# Designing a minibinder against Sphingomonas phytoene synthase

Target, phytoene synthase from Sphingomonas: MTKPEFRLAMGYADSPERPALEALFALDDTLAGILRTTREPLVGQMRLTWWYEALGRLDTAPAPAEPVLTALQACVLPVGVSGAKLAGMIDGWEALLEPVLDAAAVDRFARDRGRRLFELAGSMLSVSDARIGLAGEGWALADLSQRLSDAPSRTLARARAVEALDAALRGHWPVKARALGALALSARFDVSASPAPPGSPKRVGRLAWHRLTGY

Starting binder: DDDEYFTASSSESEELEELRKRVRRKRRRKRRSGSSSFSSSELPPKPEDWNDGVPESVIKFAQARLNSDDDD

A model of the two together, with the target as the first chain:
Amino acid sequence: MTKPEFRLAMGYADSPERPALEALFALDDTLAGILRTTREPLVGQMRLTWWYEALGRLDTAPAPAEPVLTALQACVLPVGVSGAKLAGMIDGWEALLEPVLDAAAVDRFARDRGRRLFELAGSMLSVSDARIGLAGEGWALADLSQRLSDAPSRTLARARAVEALDAALRGHWPVKARALGALALSARFDVSASPAPPGSPKRVGRLAWHRLTGY
Amino acid sequence: DDDEYFTASSSESEELEELRKRVRRKRRRKRRSGSSSFSSSELPPKPEDWNDGVPESVIKFAQARLNSDDDD
């Protein structure tokens, strides 16, 4: 997922909750950055624990001088998503700190990162659809499949991503959810056999079609 | 490469694996009981300030929080 395609997808959410969505995904990006820059499992666990505690404290104390925490308190808590709920977003990332990244750990990552993120986003958009959780799982697994060094783990994650994204993208998406559908569709391009480059006319046109029609 | 996620090796120490299991168990217990017992005291320095290594105060903070639930 490139930053331009993320911003394009956010434009599909033509609602006052767009700042909340952007803050929520900025949190996910921050946590992803922890896993990209961590080199020891104990350090990674300590960094995630710091964020777990900082997120929970948003319910009872002013955010510290950290741009993502400030944005979450200003934009996300008021729309009904508590700091304690946000702290649950740590769980999926901890699956990558397990000694072995087996199928169960991959499934936990999909559920506890991807499904949780997308279901929180869906609640902010006032939409409830089983495909939102599947889209989140597939979106997270597509990302994971491109960020793992181990070839068997990449192959497993990619296969699971295609399965979840194909299921999620089947049929018509309601207007309120099309920002999330766009993210899922972008992820589906990323894991195709010959992915069209982000920003190419083929990808931009396909995302625009989804925006207009829900397909 | 630089955009890859960290994943733990299969040869981690038994002590480190046990610490991570306790973290997950503590968080599951908090959610099931409905408790939101987050730290009421000051947070240590933000992770962005850890470029030269993890400050000792952050290590102690994390270890104390991870160890606090095993007495139940």

Every structure and outcome here is a computer prediction, with nothing measured in a laboratory.

## Step 1

What happens when the binder takes E to F at position 17, R to P at 24 and E to H at 42? The combination is predicted to be neutral. Neither version settles into a reliable placement on the target, and the starting design remains the current lead.

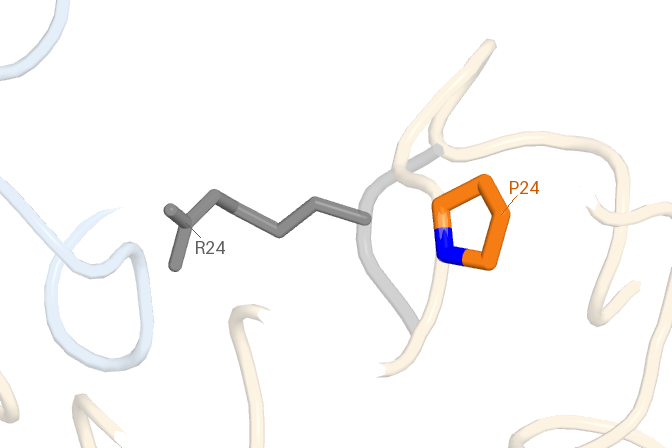
R to P at position 24, with no target residue near enough to draw; close-ups show old side chains gray, new ones orange and target residues blue. In every panel, a dashed line is a polar contact in that particular model; the text goes by what most predictions agree on, which may be fewer bonds.

## Step 2

What does F to L at position 6 do? It is predicted to be beneficial and is carried forward. The binder now has a defined placement, with this loop leucine nestled against target L35, T38 through P41, and L97. Its backbone hydrogen-bonds to that of L35.

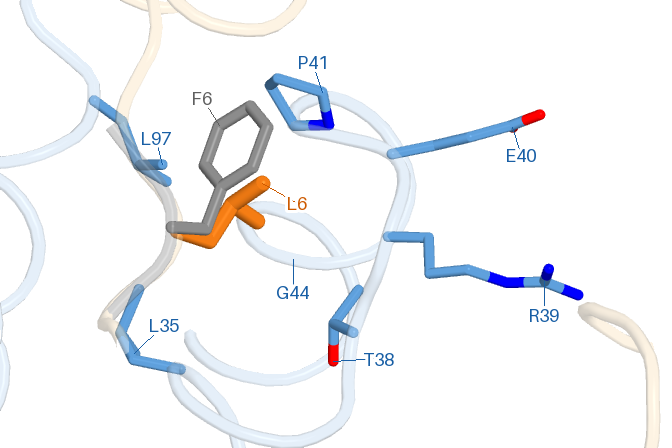
F to L at position 6, beside target L35, T38, P41 and L97.

## Step 3

How does L to Q at position 6 fare? This substitution is predicted to be deleterious, so leucine stays. The binder's placement becomes uncertain again. Since leucine outperforms both polar glutamine and aromatic phenylalanine, the site probably prefers a medium-sized nonpolar side chain.

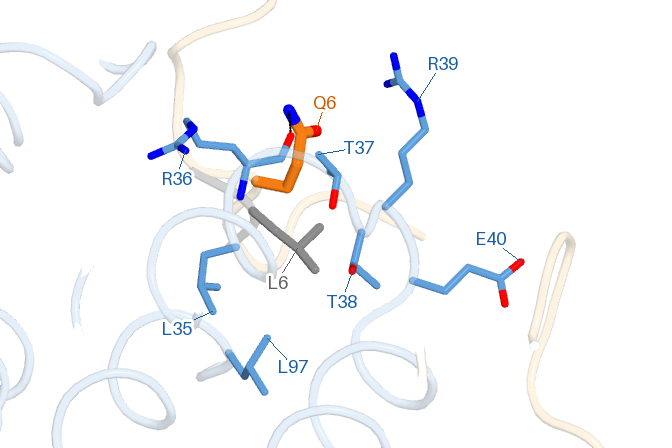
L to Q at position 6, near target L35, R36, T38 and L97.

## Step 4

What about L to Y at position 19 with S to K at 39? The predicted effect is neutral, and neither is kept. In the first helix, tyrosine retains leucine's contacts with target L42 and Q45 and adds M46. Loop position 39 trades a backbone hydrogen bond to target E53 for a glancing contact with R57.

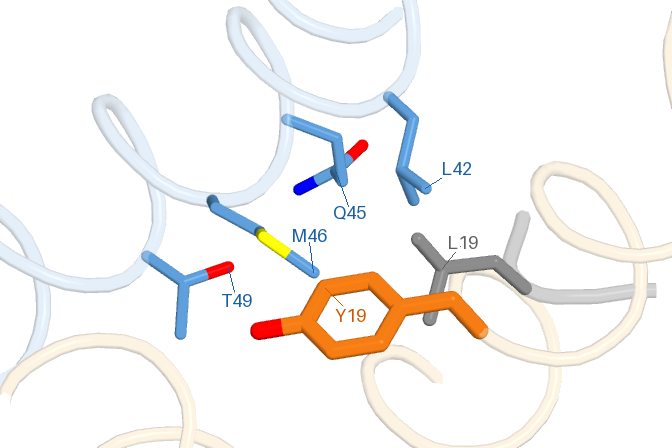
L to Y at position 19, with target L42, Q45, M46 and T49.

## Step 5

What follows from E to Y at position 15? It is predicted to be deleterious and is dropped. The helical glutamate rests against target L42, whereas the tyrosine variant cannot be placed reliably. That contact alone does not explain why.

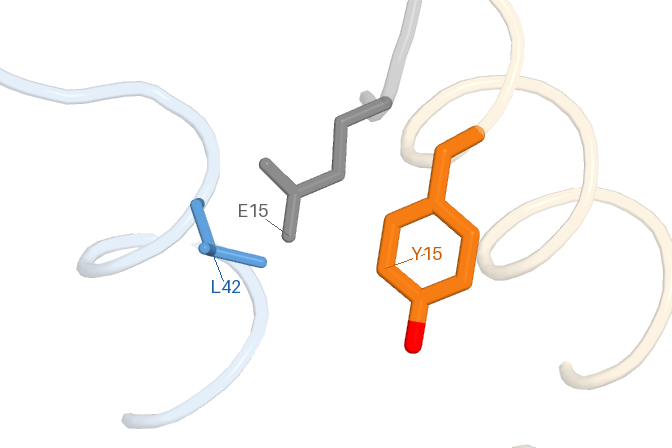
E to Y at position 15, beside target L42.

## Step 6

How does L to A at position 16 compare? The prediction is neutral, leaving the current lead unchanged. Alanine still meets target L42 but no longer P41, which binder E12 and R20 pick up, perhaps compensating.

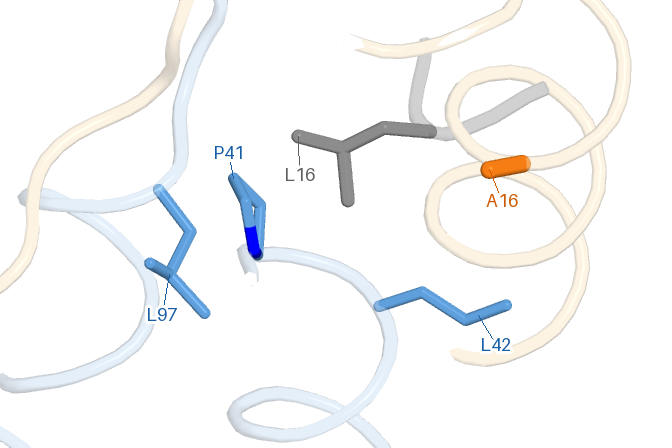
L to A at position 16, near target P41, L42 and L97.

## Step 7

What comes of F to I at position 38? It is predicted to be neutral and is not adopted. The loop phenylalanine lies across target Y52, E53, G56, A84 and A87, while isoleucine meets T60 instead. The contacts leave unclear why giving up that patch costs so little.

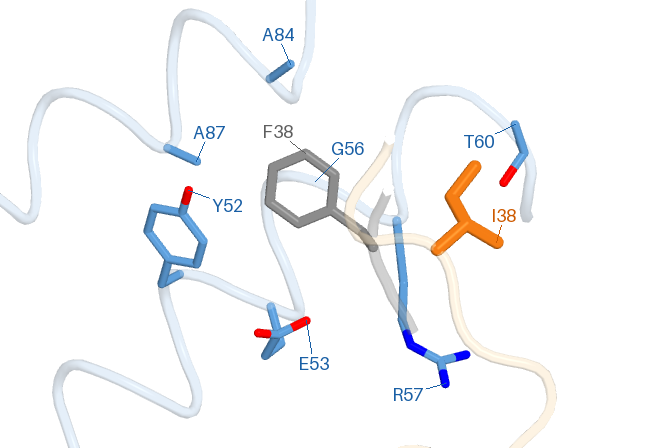
F to I at position 38, with target Y52, G56, T60 and A87.

## Step 8

What do S to T at position 11 and R to N at 31 bring? Together they are predicted to be deleterious, and both are discarded. The serine touches target P41, and the arginine forms a salt bridge with target D91. The variant has no dependable placement, and either substitution could be responsible.

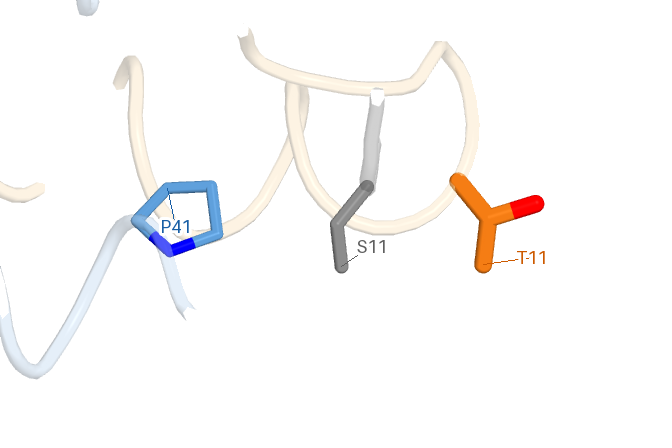
S to T at position 11, overlaid on the earlier pose beside target P41.

## Step 9

What about R to L at position 24, S to L at 36 and K to M at 46? This set is predicted to be strongly beneficial and gives the new current lead.

Helical position 24 exchanges a salt bridge with target E98 for packing against Q45, E94, L97 and E98. Loop position 36, previously without a stable partner, reaches target A84. Position 46 moves from target W50 and E66 to W50 and W51, whose aromatic rings suit a flexible methionine. Burying more nonpolar surface plausibly helps, though no single substitution can be credited.

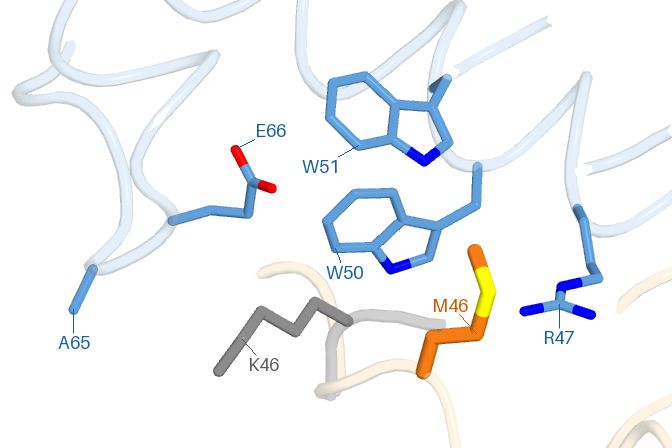
K to M at position 46, near target R47, W50, W51 and E66.

## Step 10

How do L to I at position 16, R to D at 28 and R to M at 31 fare? They are predicted to be strongly deleterious and are rejected. Isoleucine packs against target L42, which leucine only grazed. Position 28 loses its salt bridge to target E98, and position 31 loses its bridge to E94 while still touching D91. Removing positive charge opposite this acidic patch is a likely cause.

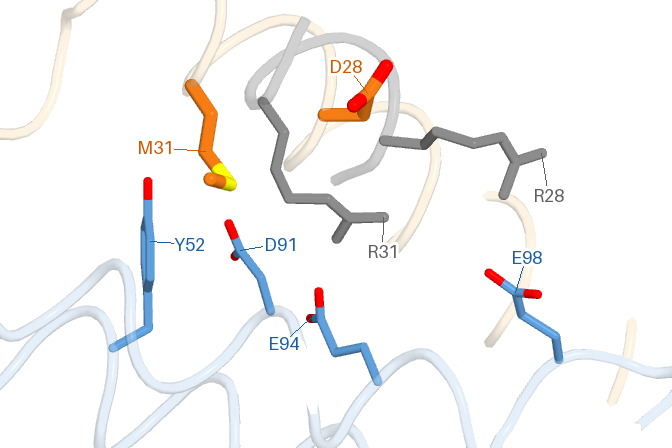
R to M at position 31 and R to D at 28, with target Y52, D91, E94 and E98.

## Step 11

What does L to K at position 43 do? A strongly deleterious effect is predicted, so leucine remains. It sits in a loop against target W50, E53, A54 and R57, and with lysine the binder's placement becomes uncertain. A charged group probably fits poorly where leucine covers tryptophan and alanine.

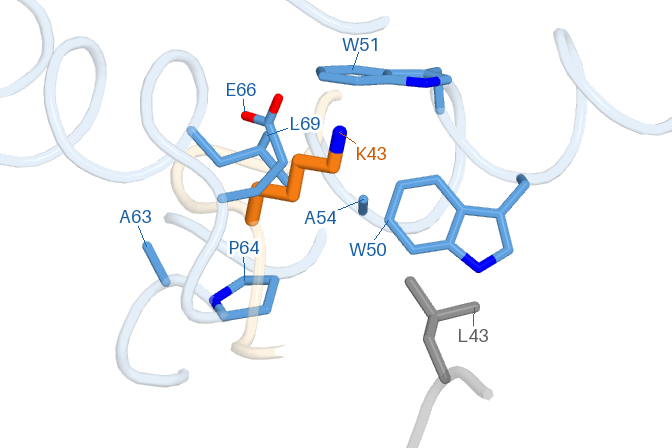
L to K at position 43, overlaid on the earlier pose near target W50, W51, A54 and E66.

## Step 12

What results from G to R at position 53 with A to Y at 62? The pair is predicted to be strongly deleterious and is set aside. Loop position 53 still skims target V43 but no longer E40. In the second helix, tyrosine adds target T49 to alanine's contact with M46, while binder L24 loses target L97 and E98. Extra bulk at either position may shift the binder.

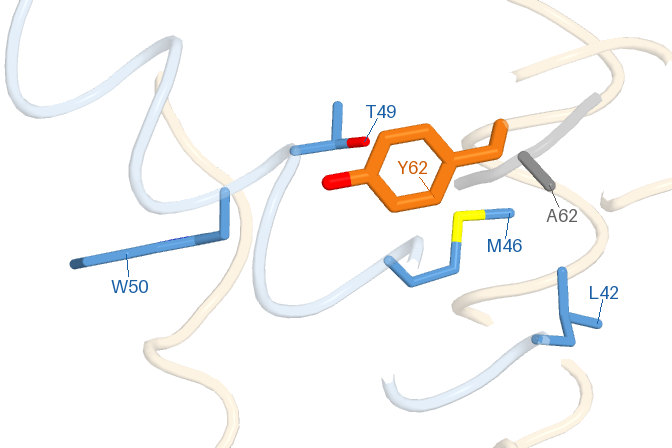
A to Y at position 62, with target L42, M46, T49 and W50.

## Step 13

What about L to F at position 16 with N to K at 51? These are predicted to be beneficial, and both join the current lead. Phenylalanine makes fuller contact with target L42, while loop position 51 gives up a hydrogen bond to target R47 and just brushes R39. Better packing may explain the gain, but neither substitution is tested alone.

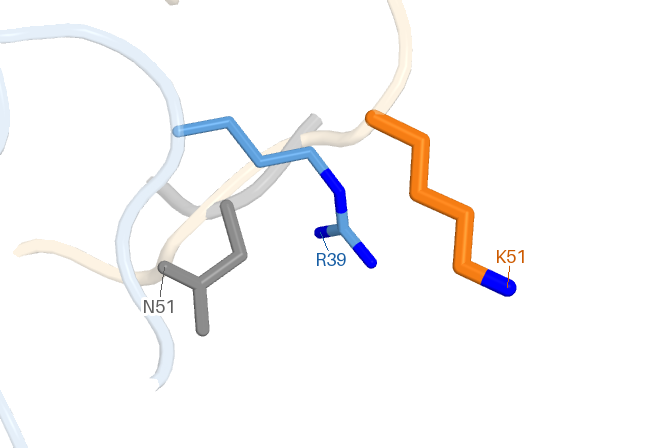
N to K at position 51, beside target R39.

## Step 14

How does R to A at position 31 compare? It is predicted to be strongly deleterious, and arginine is retained. Alanine loses both the packing against target D91 and the salt bridge with E94. This isolated change suggests that a long, positive side chain matters here.

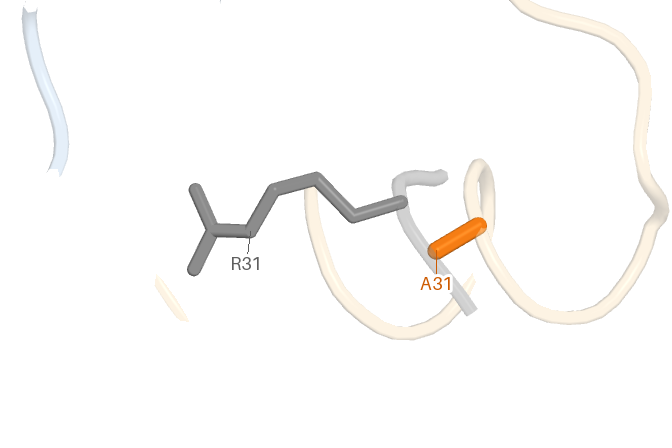
R to A at position 31, with no target residue within drawing range.

## Step 15

What happens with T to V at position 7 and W to A at 50? The outcome is predicted to be neutral, so the current lead stands. Either residue at position 7 only skirts target P41, L96, L101 and L148, and binder position 50 has no consistent partner before or after. Both loop side chains seem peripheral.

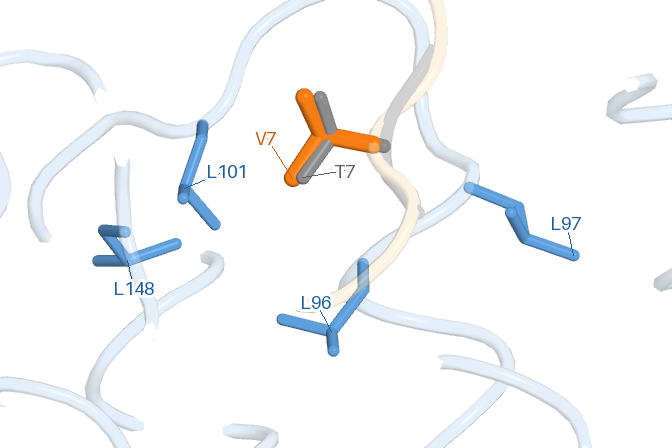
T to V at position 7, near target L96, L97, L101 and L148.

## Step 16

What if S to D at position 11 accompanies R to A at 31? The pairing is predicted to be strongly deleterious and is dropped. Position 11 loses faint contacts with target E40 and P41, and position 31 again lets go of D91 and E94. Judging from step 14, the alanine could suffice to explain this.

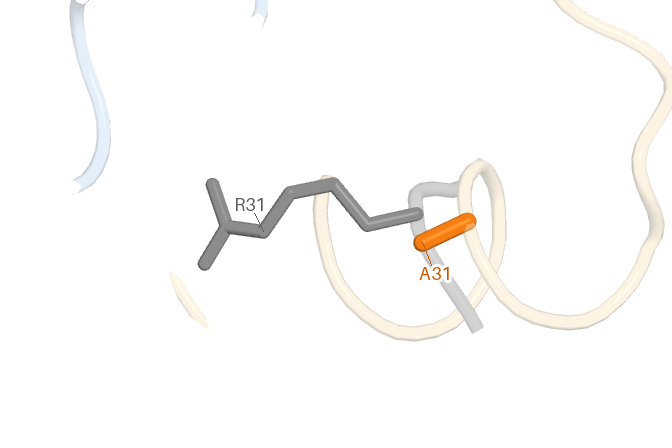
R to A at position 31, with no target residue close enough to show.

## Step 17

What comes of S to I at position 37? Serine stays, as the change is predicted to be strongly deleterious. The loop's backbone hydrogen bond moves from target Y52 to E53. Binder F38 leaves target Y52 and G56, and binder R31 loses its salt bridge to E94. The branched side chain may reshape the loop and disturb the adjoining helix.

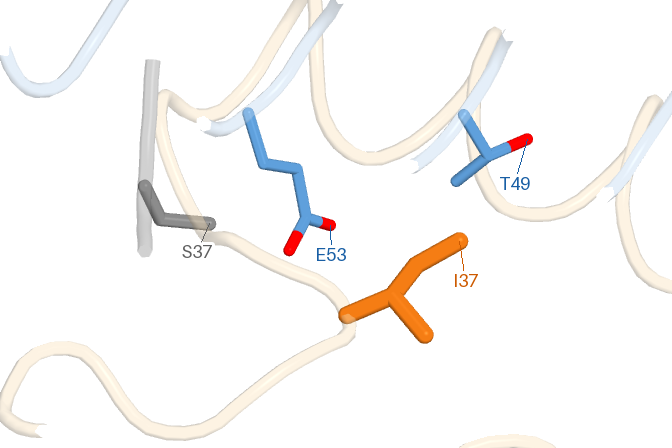
S to I at position 37, with target T49 and E53.

## Step 18

What does E to F at position 12 do? It is predicted to be strongly deleterious and is not kept. The loop glutamate lies against target P41 and hydrogen-bonds to the backbone of L42. Phenylalanine's side chain cannot make that bond and finds no lasting contact, which probably accounts for the decline.

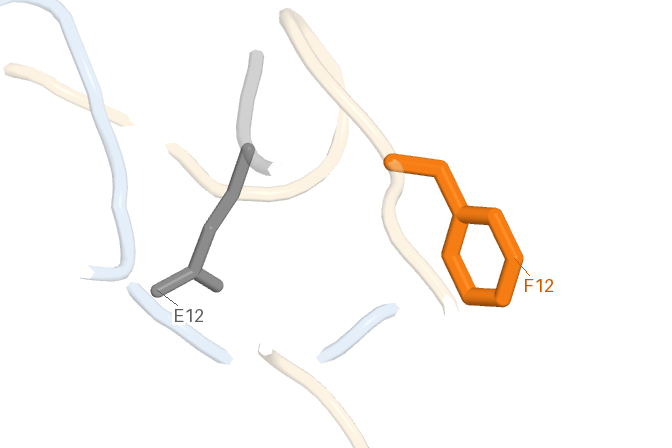
E to F at position 12, with no target residue near enough to draw.

## What this target wants from a binder

The best design, predicted to be far better than the start, combines the substitutions from steps 2, 9 and 13: DDDEYLTASSSESEEFEELRKRVLRKRRRKRRSGSLSFSSSELPPMPEDWKDGVPESVIKFAQARLNSDDDD

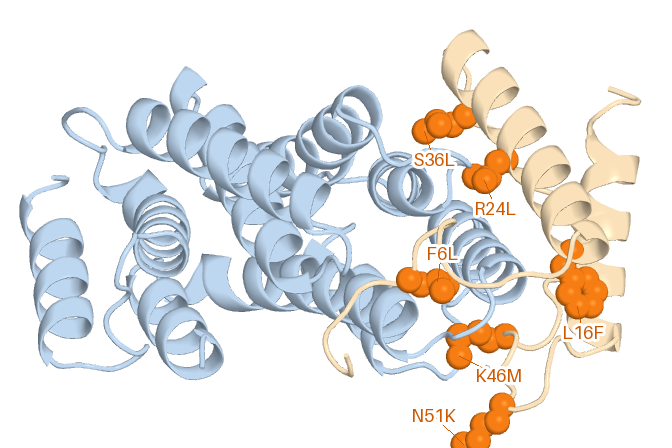
The whole final complex, with the target pale blue, the binder pale orange and side chains that differ from the start as orange spheres.

The predictions favor nonpolar anchors in the binder's loops: leucine at 6 against target L35, P41 and L97, and leucine at 43 against target W50 and A54. Binder L24, L36 and M46 are favored as a group, as is F16 together with K51. Binder Y5 also makes broad modelled contacts, though it is never varied.

Among polar residues, the predictions favor arginines facing target D91, E94 and E98, most clearly binder R31, with R27 and R28 also forming salt bridges. They favor a hydrogen-bond acceptor such as glutamate at 12, and a small serine at 37.

They disfavor glutamine or phenylalanine at binder position 6, lysine at 43, aromatic rings at 12 or 15, isoleucine at 37, and the loss of arginine at 31.